Editing a minibinder against a ZP domain-containing protein

Our target is a ZP domain-containing protein from unclassified Anaerocolumna.

Here is its sequence, which may cover just one domain: MNTGIDVVAAFNPIGDIRPVYVRIEDENHVLKTCKIENVTNKKTEKYSGINAVLFSCSVQYDSQTKEIRLRFYCDSHKWVLVI

And here is the starting binder, our first baseline: NPMPPVFVVETPDVGATIISIRDPDDLRRVAAEVFPKLGDSREDEIVREALRAAERVAAEARQ

In silico complex, binder last:
């Protein structure tokens, strides 16, 4: 299921992109802003003909470090959570 | 047809901050949650300024 998410990201002038905050729903459907602690992998891809970047990240979530994957669509600046 | 707002805030000599918040009414809440997590680094200052700028643009669009 393609689920759009809220992300704050930084780009440098040479095209290096880094997500820094992500909002994730808890069990009560409350969005929590989580700091991304590490980006452990970054892969550029063409997803259905669209330029995208797949990020593997660790975040602090509910007192635990959790690994998540995010896909960033370069043309639309949309982010989705990849399970 | 959803149209999530995306704010691109350019910072000279550094790059840009892209704020992809699906509901612009959440920007104030996002800023309130992010600001306490920010320190004094250059990146943190840029993120703070970017969120403030996005809040101003969203507020103007709503009037």
């Amino acid at each position: 299921m393609n689920t759009g998410i809220d992300v704050v990201a930084a780009f440098n002038p040479i095209g290096d992109i880094r997500p820094v905050y992500v909002r994730i729903e808890d069990e009560n459907h409350v969005l929590k802003t989580c700091k991304i602690e590490n980006v452990t992998n970054k892969k550029t891809e063409k997803y259905s003909g669209i330029n995208a970047v797949l990020f593997s990240c660790s975040v602090q979530y509910d007192s635990q470090t959790k690994e998540i994957r995010l896909r960033f669509y370069c043309d639309s600046h949309k982010w989705v959570l990849v399970i | 047809n959803p149209m999530p707002p995306v704010f691109v805030v350019e910072t000279p000599d550094v790059g840009a901050t892209i704020i992809s918040i699906r509901d612009p009414d959440d920007l104030r809440r996002v800023a309130a949650e992010v600001f306490p997590k920010l320190g004094d680094s250059r990146e943190d200052e840029i993120v703070r300024e970017a969120l403030r700028a996005a809040e101003r643009v969203a507020a103007e669009a709503r009037q």

The structures and binding effects that follow are all computed estimates, and it would take experiments to confirm them.

Trial 1 is T17I, and for this variant we'd expect stronger binding than the baseline's. The threonine, on the binder's second strand, only grazes target V8 and A9, whereas isoleucine packs against target A10. A larger, nonpolar side chain probably suits this small hydrophobic patch. We carry T17I forward.

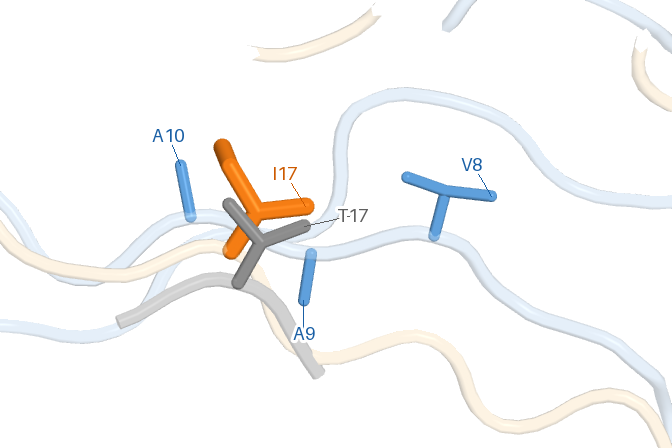
T17I beside target V8, A9 and A10, with the old side chain gray, the new one orange and the target's residues blue. Only one of the repeated predictions is pictured each time, with dashes for its possible hydrogen bonds; the discussion ignores those that don't recur across predictions.

In trial 2, with N1E+I21R+K37S+E43Q, the binder is predicted to grip the target far worse. In the baseline, binder I21 rests on target D6, binder K37 lies against target Y21, and binder E43 forms a salt bridge with target R18. The variant can't be placed reliably, so lost packing and a lost charge pair are only possible explanations. The baseline stays.

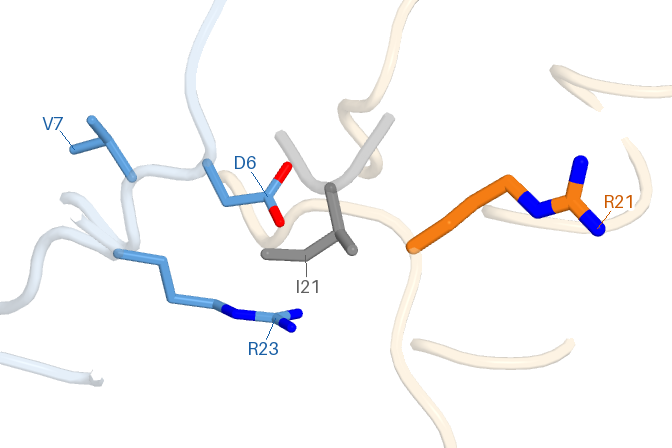
I21R with target D6, V7 and R23.

Trial 3 is A16M+I17Y+R22Y+E43Q, and computed binding afterwards is far weaker. Binder R22, in the loop after the second strand, normally hydrogen-bonds to the backbone of target G4 and pairs its charge with target D6. Tyrosine cannot supply that charge, but with four edits and no trustworthy structure, we can't single it out. We keep none of them.

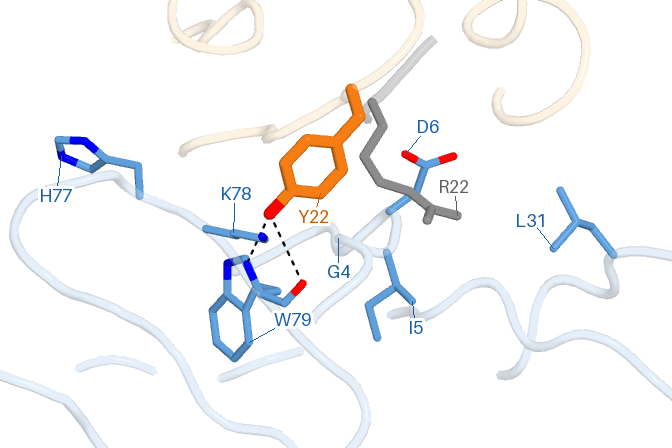
R22Y among target G4, I5, D6 and L31.

For the S20T+D26A variant in trial 4, we'd expect binding to be weaker than the baseline's. On the second strand, threonine keeps serine's hydrogen bonds to target V7 and H77 and adds packing against target W79. In the first helix, alanine gives up aspartate's packing and salt bridge with target R23, though it also removes a negative charge near target D6. The losses seem to outweigh the gains, and we drop the pair.

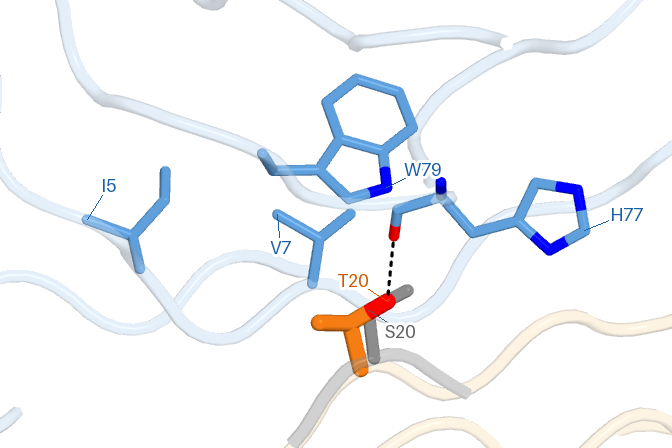
S20T with target I5, V7, H77 and W79.

Trial 5 takes S20T alone, and the modelled binder grips about as well as the baseline. Threonine again reaches target W79, with no clear benefit, so the baseline stands. This points to D26A as the costly edit in trial 4, perhaps because target R23 is left without an acidic partner.

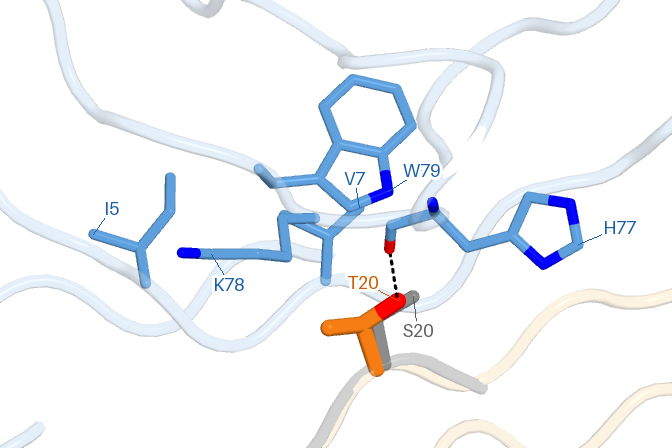
S20T near target V7, H77, K78 and W79.

Trial 6 brings I21V+L38I, after which predicted binding is far weaker. Binder I21 had packed on target D6, and binder L38, in the loop between the helices, on target Y21. Both swaps are chemically mild, yet no dependable bound structure emerges. The contacts don't explain so large a drop, and we discard the variant.

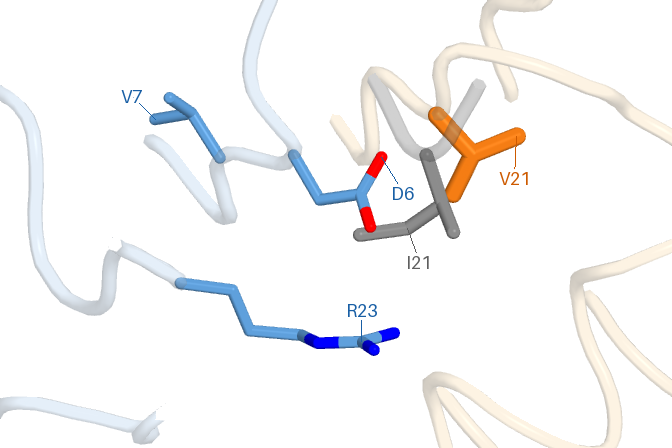
I21V beside target D6, V7 and R23.

Trial 7 is I17M+I18M+D26E+E33K, for which we'd expect far weaker binding than the baseline's. Flexible methionines replace the strand-favoring isoleucines that touch target A10 and F11. In the first helix, lysine reverses the charge of binder E33, which had hydrogen-bonded to target T33. Any of this might matter, but the variant's placement is too uncertain to tell. Nothing carries forward.

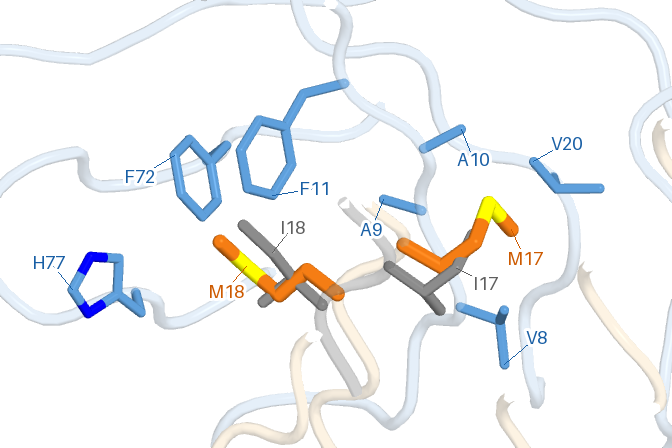
I18M and I17M with target V8, A9, A10 and F11.

In trial 8, with I18V+E33K+V34I+V47A, the binder is expected to hold the target far less well. The charge reversal recurs, now with changes to binder V34, which packs against target Y21, and binder V47, which just brushes it. E33K is a suspect shared with trial 7, but it is never tested alone, and we have no credible complex to inspect. We stay with the baseline.

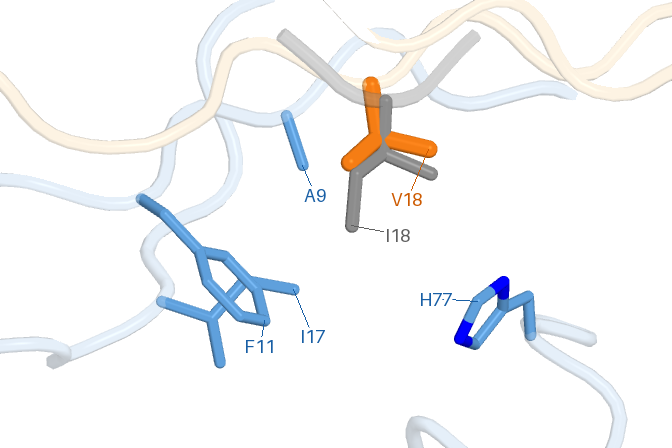
I18V laid onto the earlier design's pose, near target A9, F11 and H77.

Trial 9 combines G15Y+I18V+K37M+L51R, and modelled binding is far weaker. Binder G15, on the second strand, had lightly touched target F11 and N12, and binder L51, in the second helix, lay close to target V8. A ring replacing glycine, or a charge replacing leucine, could be hard to accommodate, though the new contacts can't be determined. We set this variant aside.

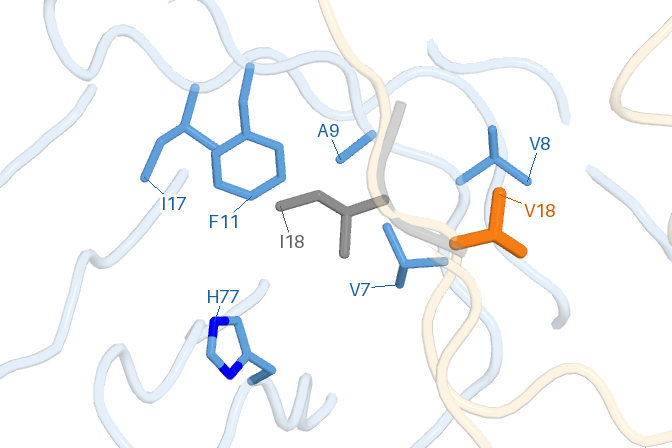
I18V among target V7, V8, A9 and F11.

For trial 10's G15P+D26L variant, we'd expect binding far weaker than the baseline's. Proline lacks a backbone NH and may distort the strand next to target F11, while leucine cannot keep aspartate's salt bridge to target R23. Both ideas are inferences, since the binder finds no convincing position. The baseline is unchanged.

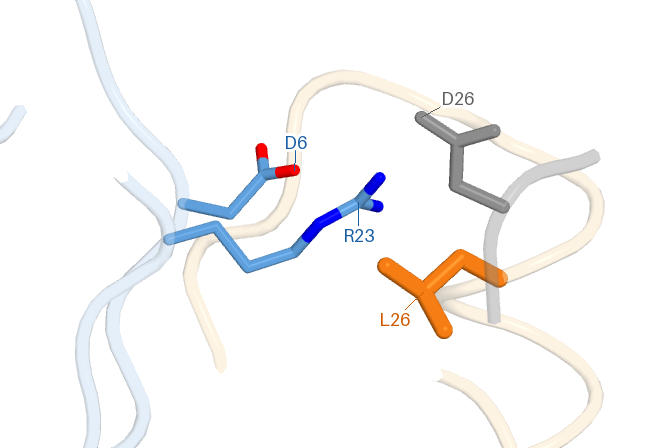
D26L with target D6 and R23.

In trial 11, with I18V+K37M, the binder is predicted to grip better. Valine preserves the backbone hydrogen bond to target A9 and the packing on target F11. Methionine, in the first helix, keeps lysine's contact with target Y21 and also reaches target T33. That uncharged packing may help, even as binder V6 and S20 loosen their hold on target H77. The pair becomes our baseline. Both edits were also in trial 9, which implicates G15Y, L51R or both there.

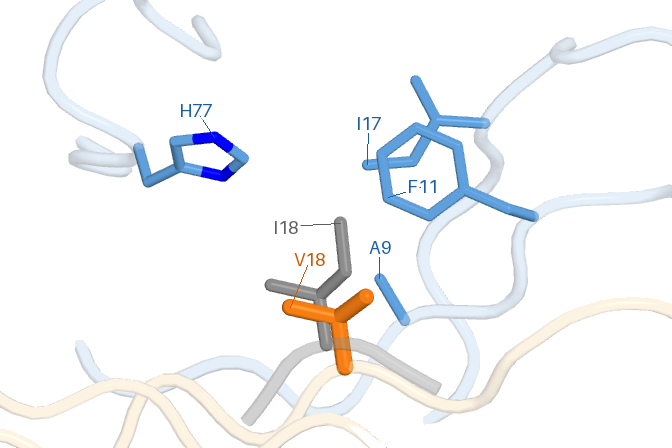
I18V beside target A9, F11 and H77.

Trial 12 is P4S+V6T+I19W+E33Y, and binding afterwards is computed to be far weaker. The edits remove a loop proline resting on target K78 and a glutamate hydrogen-bonded to target T33, and put a bulky tryptophan beside target V7 and V8. Crowding of the paired strands is plausible, but there is no reliable structure to check. We keep the baseline.

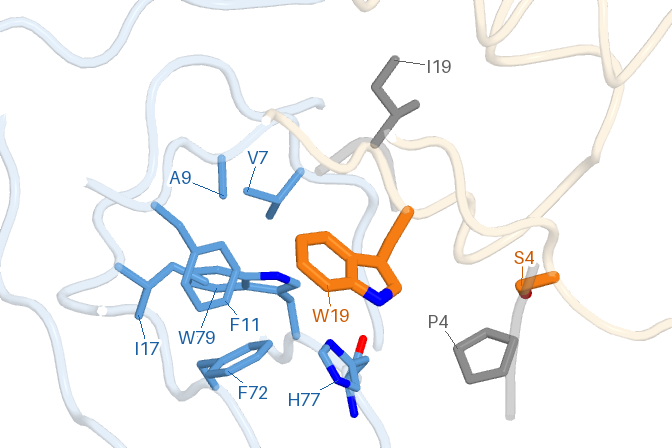
I19W and P4S laid onto the earlier design's pose, with target V7, A9, H77 and W79.

For V14G+A16K+S20T+V47I, in trial 13, we'd expect binding to be stronger than the baseline's. Binder K16 keeps the backbone hydrogen bond to target F11 and now packs against that residue too. Binder T20 hydrogen-bonds to the backbone of target H77 and touches target W79, while the longer I47 settles against target Y21. Elsewhere, binder V6 and V18 gain contact with target H77, and binder E33 gains a salt bridge to target R23. Several small gains may be adding up, and all four edits go forward together.

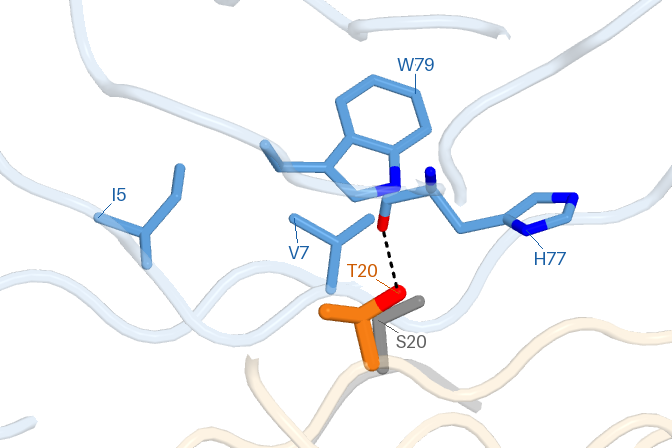
S20T surrounded by target I5, V7, H77 and W79.

In trial 14, with E33R+I47V, the predicted grip is about the same. Arginine still packs on target T33 but loses glutamate's hydrogen bond and salt bridge, and valine draws back from target Y21. Binder D26 regains packing against target R23, which may compensate. We take neither edit.

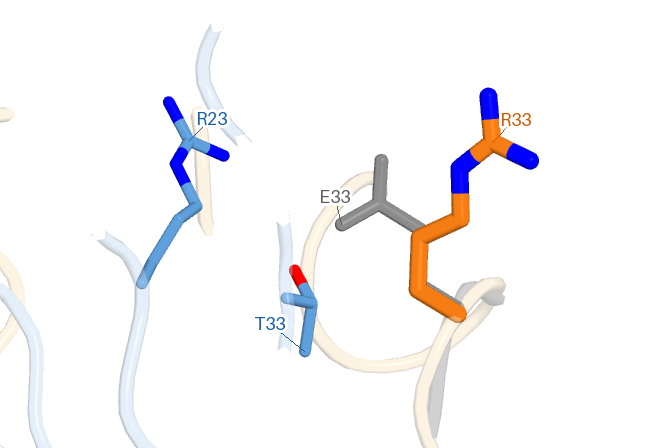
E33R with target R23 and T33.

Trial 15 is T20L+M37N, and modelled binding is essentially unchanged. Leucine retains the backbone bond to target V7 but loses threonine's contacts with target H77 and W79. Asparagine stays on target Y21 and trades target T33 for K35. New packing elsewhere, including binder D13 on target P13, may offset the losses. The baseline holds.

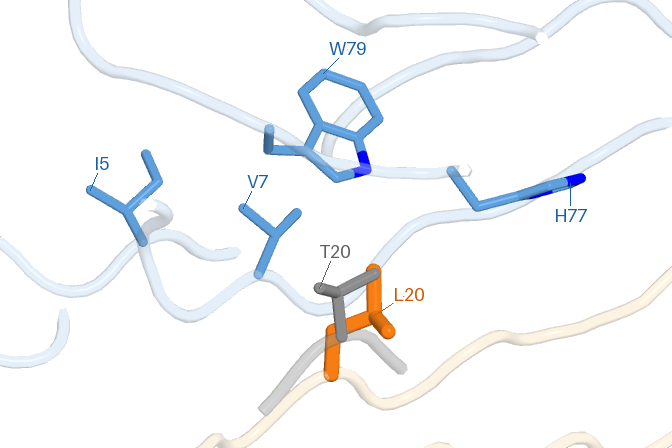
T20L near target I5, V7, H77 and W79.

Trial 16 is E10P+T11L+I21V+D26A, for which we'd expect stronger binding than the baseline's. Binder positions 10 and 11, on the first strand, make no lasting target contact before or after, and V21 packs on target D6 as isoleucine did. Alanine removes both the repulsion with target D6 and a salt bridge to target R23. Unlike in trial 4, binder E33 also pairs with that arginine, which may make the loss affordable. Binder R22 meanwhile gains packing on target D6 and L31 and a hydrogen bond to the backbone of target R23. We keep all four edits, without crediting any one.

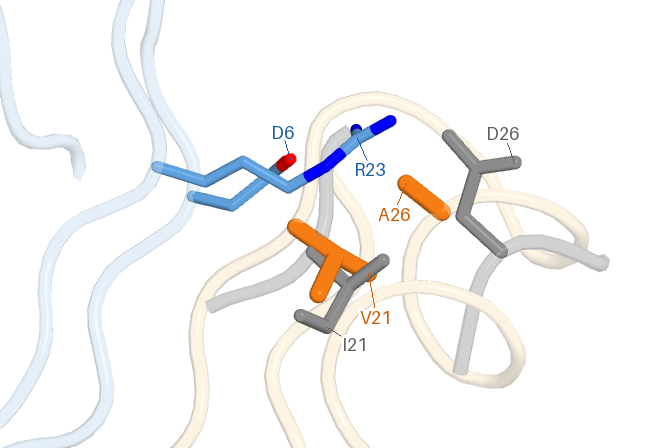
D26A and I21V with target D6 and R23.

That gives us the best design overall, predicted to bind far more strongly than the starting one: NPMPPVFVVPLPDGGKIVITVRDPDALRRVAAEVFPMLGDSREDEIIREALRAAERVAAEARQ

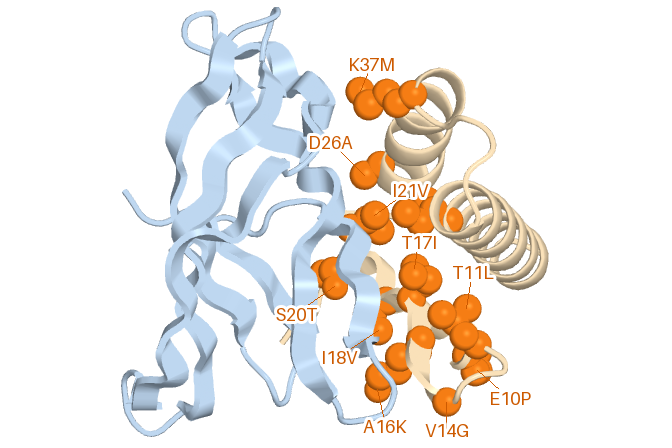
The whole final complex, with the target pale blue, the binder pale orange and side chains that differ from the start as orange spheres.

So what does this target want? The predictions favor a binder strand whose positions 16, 18 and 20 pair through the backbone with target F11, A9 and V7. Branched side chains suit it: isoleucine at 17, the only edit shown to help by itself, then V18, I19 and T20. Just beyond, binder R22 supplies a positive charge for target D6.

They also favor nonpolar packing around target Y21, from binder V34, M37, L38 and I47, although positions 37 and 47 allow some variation. The target's arginines appear to want acidic partners, with binder E43 serving target R18, and binder D26 or E33 serving target R23.

Finally, the predictions argue against leaving target R23 unpaired and, more tentatively, against proline or large rings in the pairing strand, or replacing binder R22, L38 or E43. Those tentative warnings all come from combined edits, so the individual culprits remain uncertain.